The target is a PTS EIIB type-3 domain-containing protein from Actinomycetota. Its site is formed by two helical stretches and the loops that follow them, a surface where leucines and alanines lie beside acidic residues. The binder is an antibody Fv.

Target sequence: MTQVLVVCAAGASSTFLVRRLTDLASAAGLTWSFAPSSVDSIRDDSTSIVAVSSHVATPQVLDSLITRGISHVVLPDTVRGGFGAEDALAEILSFVDDNDGHAGSIVEPHRVEGTN

Starting VH and VL: VH: QVQLVQSGAEVKKPGASVKVSCKASGYTFTSHNINWMRQAPGQGLEWMGWINPSSGDTTYADKFQGRVTFTLDTSISTAYMELSRLRSDDTAVYYCAREARDTGDFGYWGQGTLVTVSS VL: DVVMTQSPLSLPVTLGQPASISCRSSQSLSRPGEPILLHWYLQKPGQSPQLLIYLVVVRHSGVPDRFSGSGSGTDFTLKISRVEAEDVGVYYCMQFLDDRATFGQGTKLEIK

Binder residues carry the prefix VH or VL, and residues without one belong to the target. Numbering is sequential along each chain rather than by an antibody scheme. All structures and changes in binding here are a computational model's predictions, not measurements.

In the starting design, VL Y54, VL L55, VL V57 and VL V58 cover a nonpolar patch made of A27, A28, L30, A90 and L93. VL I36 pairs its backbone with that of A28. VH R98 and VH R101 engage D97, while VH E99, VL F96 and VL D99 meet H110. Each variant is compared with the reference, the best design so far, which at first is this one.

The first variant combines VH T103W with VL G33D, VL E34G and VL L37K, and it ranks higher. In CDR-H3, VH T103 only grazes L93, whereas the tryptophan packs against it. A broad indole ring suits an exposed leucine, and the new CDR-L1 residues make little or no contact, so the tryptophan is a plausible contributor, though it is not isolated. The pose shifts: VL R59 gains a salt bridge to D87, VH R101 loses its hydrogen bonds to D97, and VL L55 loses its packing on L93. All four mutations are carried forward.

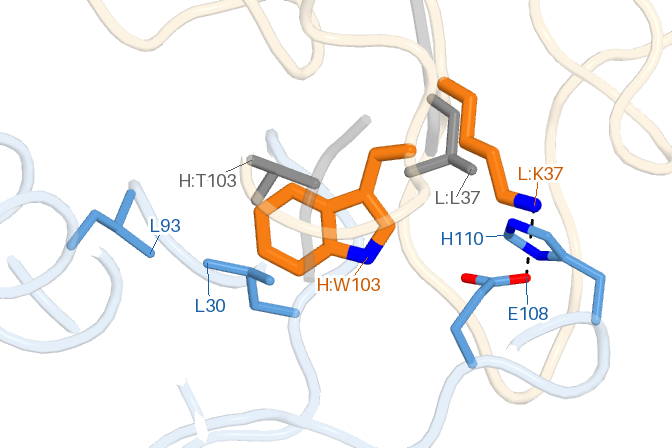
VH T103W and VL L37K with target L30, L93, E108 and H110, with old side chains in gray, new ones in orange and target residues in blue. In every panel, a dashed line is a polar contact in that particular model; some don't hold up in repeat predictions, and the text doesn't count them.

VL V57L with VL D99S gives a predicted gain. In CDR-L2, the valine lies against L24, A27 and A28, and the longer leucine keeps L24 and A27 in a shifted pose, where VL L55 also stops packing on A28. VL position 99 has no stable contact before or after. Leucine may fit this nonpolar helix face better, but the two effects cannot be separated. This variant becomes the reference.

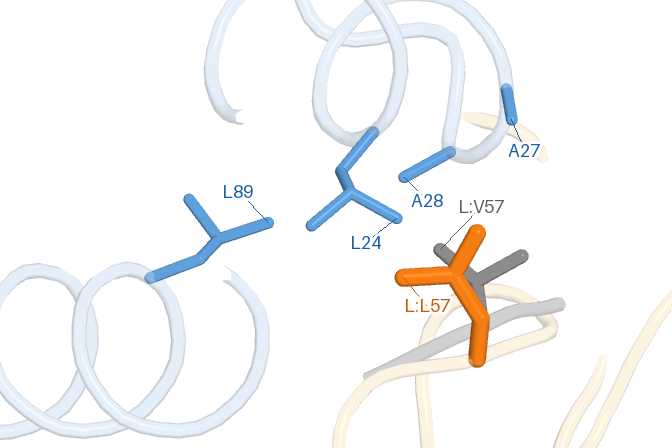
VL V57L with target L24, A27, A28 and L89.

VH D102F, on its own, ranks far lower. This CDR-H3 aspartate has no steady partner in the reference, and the variant cannot be placed on the target with confidence, so contacts do not explain the loss. A bulky aromatic group next to VH W103 may disturb the loop.

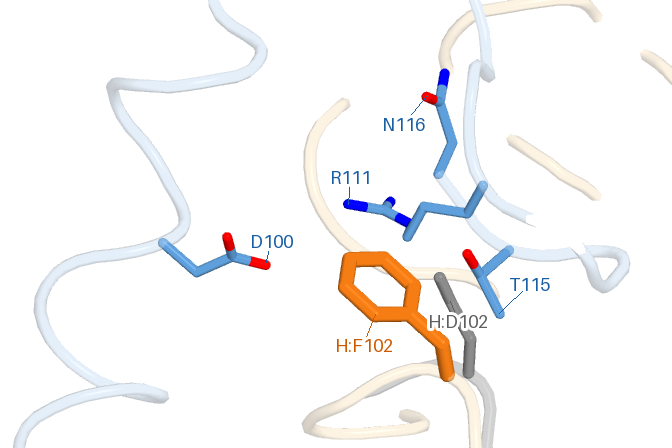
VH D102F, overlaid on the reference pose, with target D100, R111, T115 and N116.

A variant with VH S54G, VH E99D, VL R59F and VL S99R is expected to be a weaker binder. Of the original residues, only VL R59 holds the target, through its salt bridge to D87. Phenylalanine has no charge to offer and merely brushes E86, D87 and A90. That may account for some of the loss, although the pose also moves and VH R101 gains a hydrogen bond to the L93 backbone.

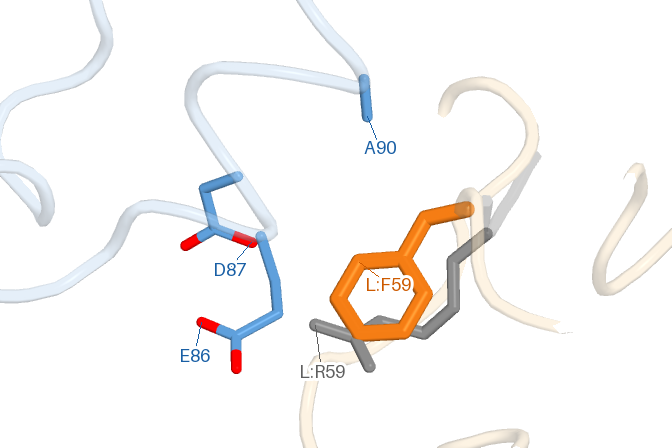
VL R59F with target E86, D87 and A90.

Combining VH N33H, VL Y54N, VL V56T and VL R59F brings a large predicted loss. It removes both the framework tyrosine that rests on L93 and the arginine that pairs with D87, while the other two positions had little or no contact. No reliable pose emerges, so what the new side chains do is unknown.

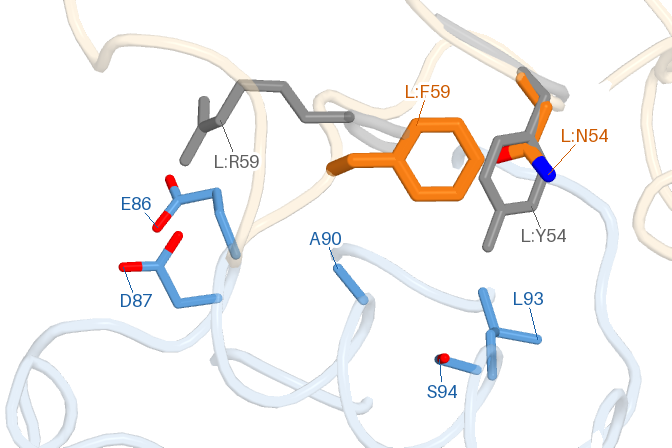
VL R59F and VL Y54N, overlaid on the reference pose, with target E86, D87, A90, L93 and S94.

VH N33L with VL Y54L ranks far lower and also leaves the pose uncertain. VH N33, in CDR-H1, has no steady contact, which points to the tyrosine on L93. Leucine is nonpolar but lacks the ring's reach and flat face. However, this variant and the previous one both change VH N33 too, so an effect there remains possible.

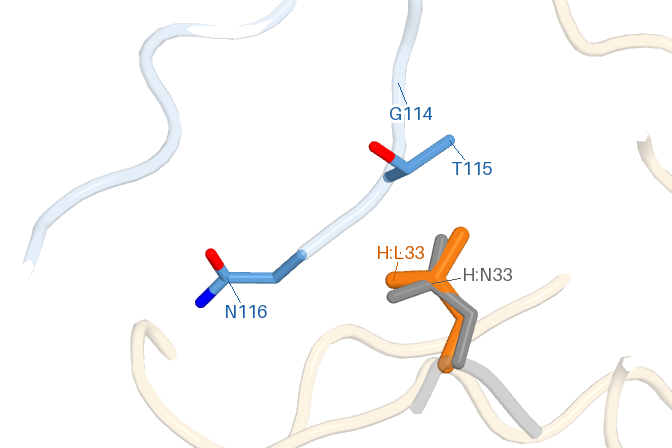
VH N33L, overlaid on the reference pose, with target G114, T115 and N116.

With VH D102G, VL D33I, VL L57V and VL R59E, the design is expected to bind much more weakly. The mutations shorten the side chain on L24 and A27 and put a negative charge where arginine paired with D87. Repulsion is a reasonable guess, as is a looser CDR-H3 from the glycine, but there is no trustworthy pose to check either against.

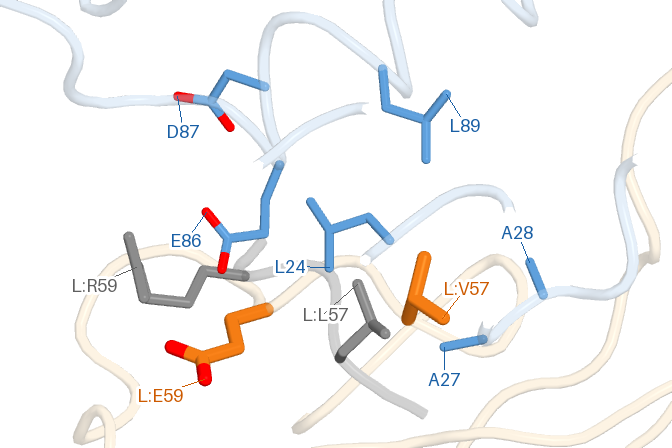
VL L57V and VL R59E with target L24, A27, A28, E86, D87 and L89.

VH S31T, VH N33E, VL I36V and VL R59M together rank far lower. In the reference, VH S31 hydrogen-bonds to the G101 backbone, VL I36 sits on A28 and G29, and VL R59 pairs with D87. Methionine cannot form that salt bridge, but with several contacts altered and the complex unresolved, no single mutation can be blamed.

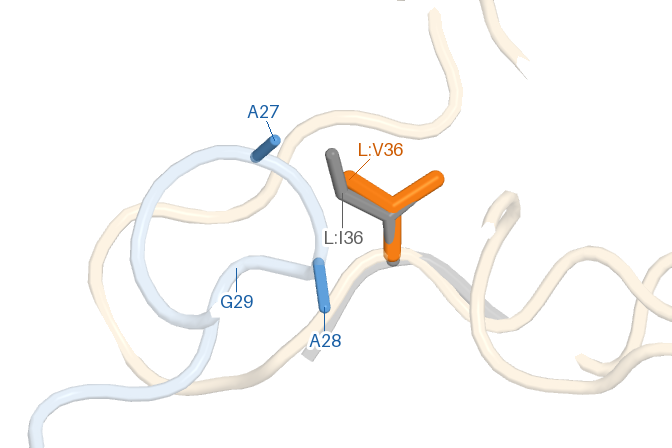
VL I36V, overlaid on the reference pose, with target A27, A28 and G29.

VH D57G leaves the ranking about the same. The pose shifts, but neither residue at this CDR-H2 position makes a lasting contact, suggesting that the side chain matters little. The mutation is not kept.

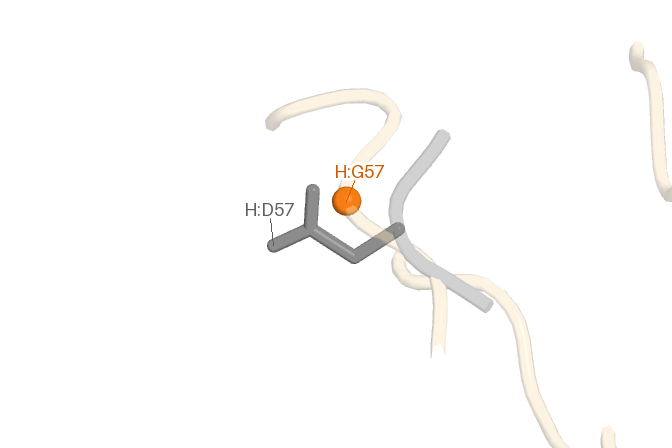
VH D57G, with no target residue near enough to draw.

VL F96L produces a large predicted gain. In this reference the CDR-L3 phenylalanine has no stable target contact, and neither does the leucine that replaces it. The pose shifts, however, and VH R101 gains hydrogen bonds with D97 and the backbone of D98. Meanwhile VL L55 stops packing on L30, and VL R59 loses its salt bridge to D87. The benefit therefore seems indirect: perhaps the smaller side chain lets CDR-H3 settle differently against the end of the helix. This variant becomes the reference.

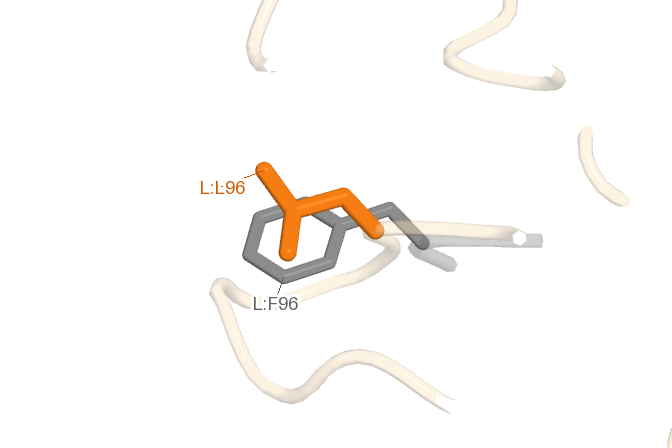
VL F96L, with no target residue near enough to draw.

VL G34T with VL L55Y is expected to be a much weaker binder. The glycine only skims G29, and the leucine only skims A28 and L93. Both replacements are larger and might crowd the interface, and losing glycine also restricts the CDR-L1 backbone. Without a dependable pose, these remain inferences.

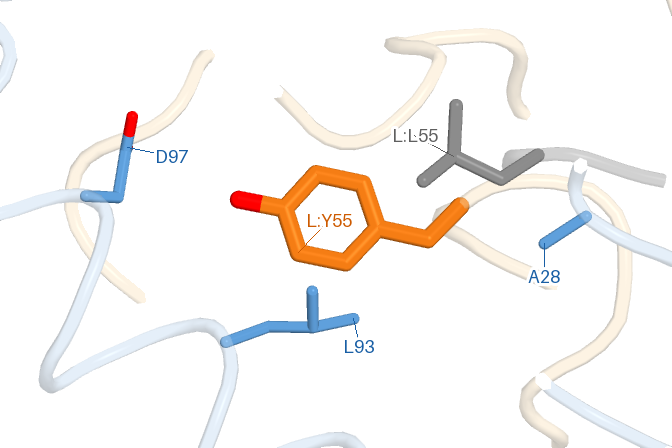
VL L55Y with target A28, L93 and D97.

The variant carrying VL P35K, VL I36L, VL Y54V and VL R59K ranks far lower. The CDR-L1 replacements preserve packing on A28, G29 and L30, as well as the backbone hydrogen bond to A28. Lysine at VL 59, like the arginine, makes only glancing contact. The clearest loss is at VL 54, where valine no longer reaches L93. The shifted pose adds hydrogen bonds from VH H32 to D97 and from VH R101 to the V96 backbone, plus VL V58 packing on L89, but these evidently do not compensate.

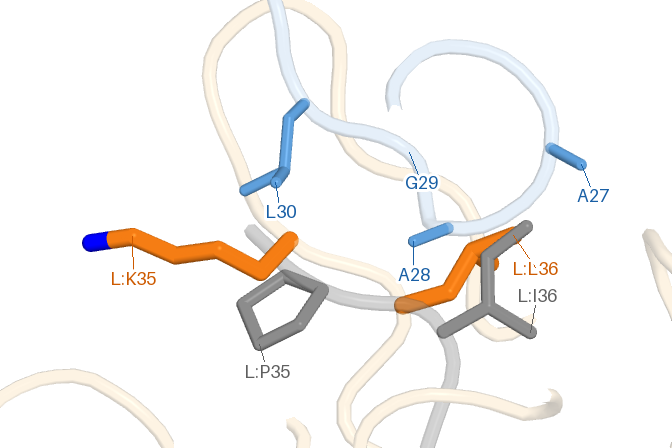
VL I36L and VL P35K with target A27, A28, G29 and L30.

VL R31Q, VL V56A, VL L57V and VL S99D give a large predicted loss. Valine at VL 57 contacts A27 and A28 but gives up L24, which leucine reached. The other positions have little or no contact. As the pose moves, VH R101 loses its hydrogen bonds to the backbones of D97 and D98 and its packing on D100. Changes in VL can thus alter contacts made by VH.

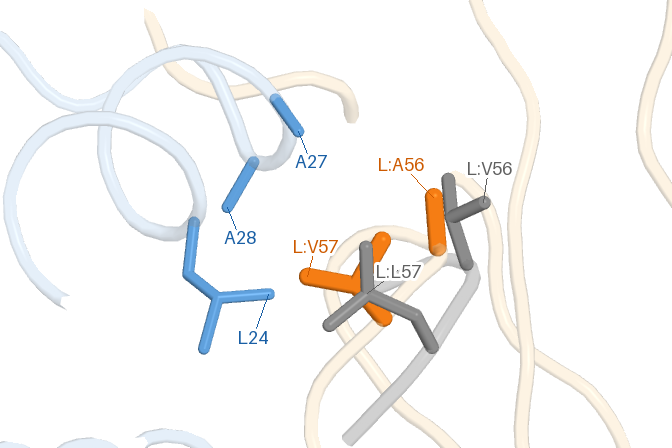
VL L57V and VL V56A with target L24, A27 and A28.

VL P35N alone ranks lower. Asparagine lies against L30 as proline does, and VH W103 gains contact with L30 too, so the contacts do not explain the result. Proline's ring may hold CDR-L1 in a shape suited to the neighboring backbone bond between VL I36 and A28.

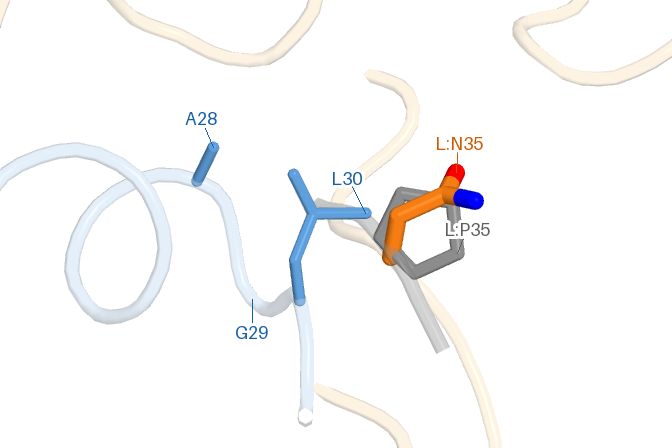
VL P35N with target A28, G29 and L30.

VL P35T is likewise expected to be a weaker binder. Again the L30 contact survives, and VH W103 adds its own. Two different polar replacements give the same result, which suggests that proline's rigidity or nonpolar surface matters here.

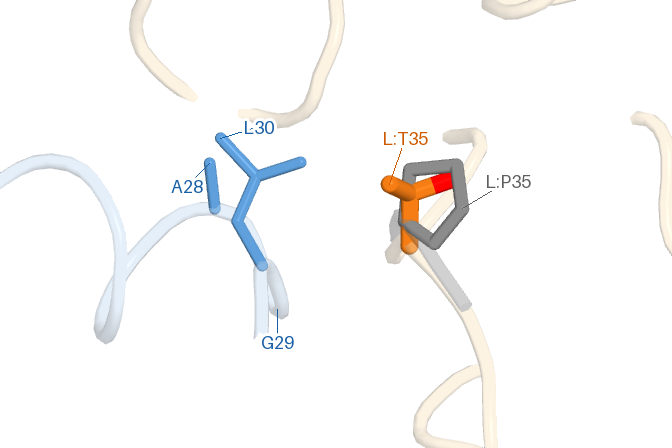
VL P35T with target A28, G29 and L30.

VH W103T with VL V56S, VL L57I and VL V58L ranks far lower. In the reference, the tryptophan packs against W32, L93, V96 and D97 and hydrogen-bonds to the L93 backbone, whereas threonine hardly reaches L93. In CDR-L2, VL I57 trades L24 for A28, and VL L58 moves from A90 and L93 to L24 and L89. VH H32 and VH R98 pick up D97 in the shifted pose, while VH D102 loses its bond to D97 and VH R101 its bond to D98. Losing the indole is a likely cause, though not an isolated one.

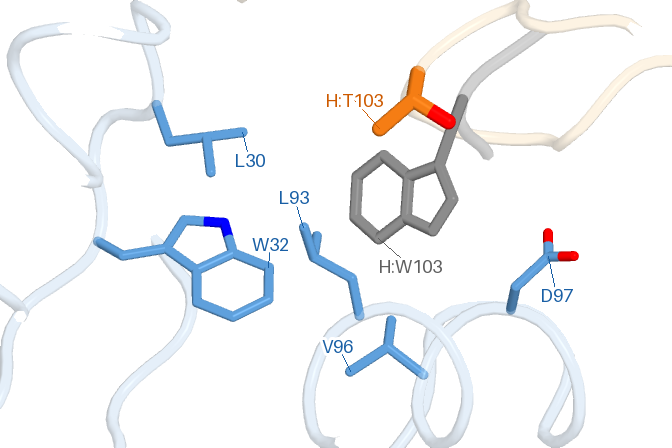
VH W103T with target L30, W32, L93, V96 and D97.

For VH R101K, VH W103Y, VL V56M and VL V58Y, the predicted loss is large. No pose can be assigned confidently, but the reference shows what is at stake. VH R101 bonds to D97 and D98 and forms a salt bridge with D100, and lysine keeps the charge without arginine's spread of hydrogen-bond donors. Tyrosine offers less surface than VH W103, yet much more bulk than VL V58 places against A90 and L93.

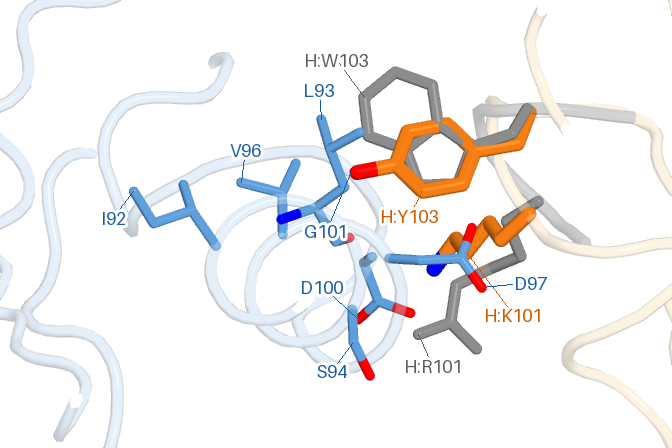
VH W103Y and VH R101K, overlaid on the reference pose, with target L93, V96, D97 and D100 among the residues drawn.

The best design overall is the reference established by VL F96L, which ranks far higher than the start and has a confidently predicted interface. It also carries VH T103W, VL G33D, VL E34G, VL L37K, VL V57L and VL D99S.

Final VH and VL: VH: QVQLVQSGAEVKKPGASVKVSCKASGYTFTSHNINWMRQAPGQGLEWMGWINPSSGDTTYADKFQGRVTFTLDTSISTAYMELSRLRSDDTAVYYCAREARDWGDFGYWGQGTLVTVSS VL: DVVMTQSPLSLPVTLGQPASISCRSSQSLSRPDGPIKLHWYLQKPGQSPQLLIYLVLVRHSGVPDRFSGSGSGTDFTLKISRVEAEDVGVYYCMQLLDSRATFGQGTKLEIK

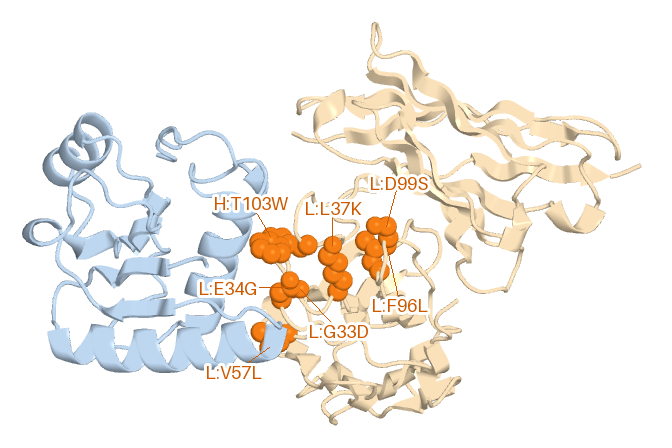
The final complex, with the target in pale blue, the binder in pale orange and side chains that differ from the start as orange spheres.

Against this target, the predictions favor nonpolar cover around L93: a large aromatic at VH 103, tyrosine at VL 54 and a compact valine at VL 58. On the other helix and its loop, they favor leucine at VL 57 to reach L24, proline at VL 35 against L30, and a backbone hydrogen bond from VL 36 to A28. The acidic stretch from D97 to D100 suits arginine at VH 101. Most of these preferences are inferred from contacts and combined mutations. Single mutations directly support proline at VL 35, leucine over phenylalanine at VL 96, and aspartate over phenylalanine at VH 102, even though that aspartate ends up near the like charge of D97.

The predictions argue against shrinking the aromatics on L93 or putting polar residues at VL 35 and, less certainly, against added bulk at VL 55 or VL 58. Arginine at VL 59 is the safer choice, since every variant replacing it ranks lower, although the best design does without its salt bridge to D87.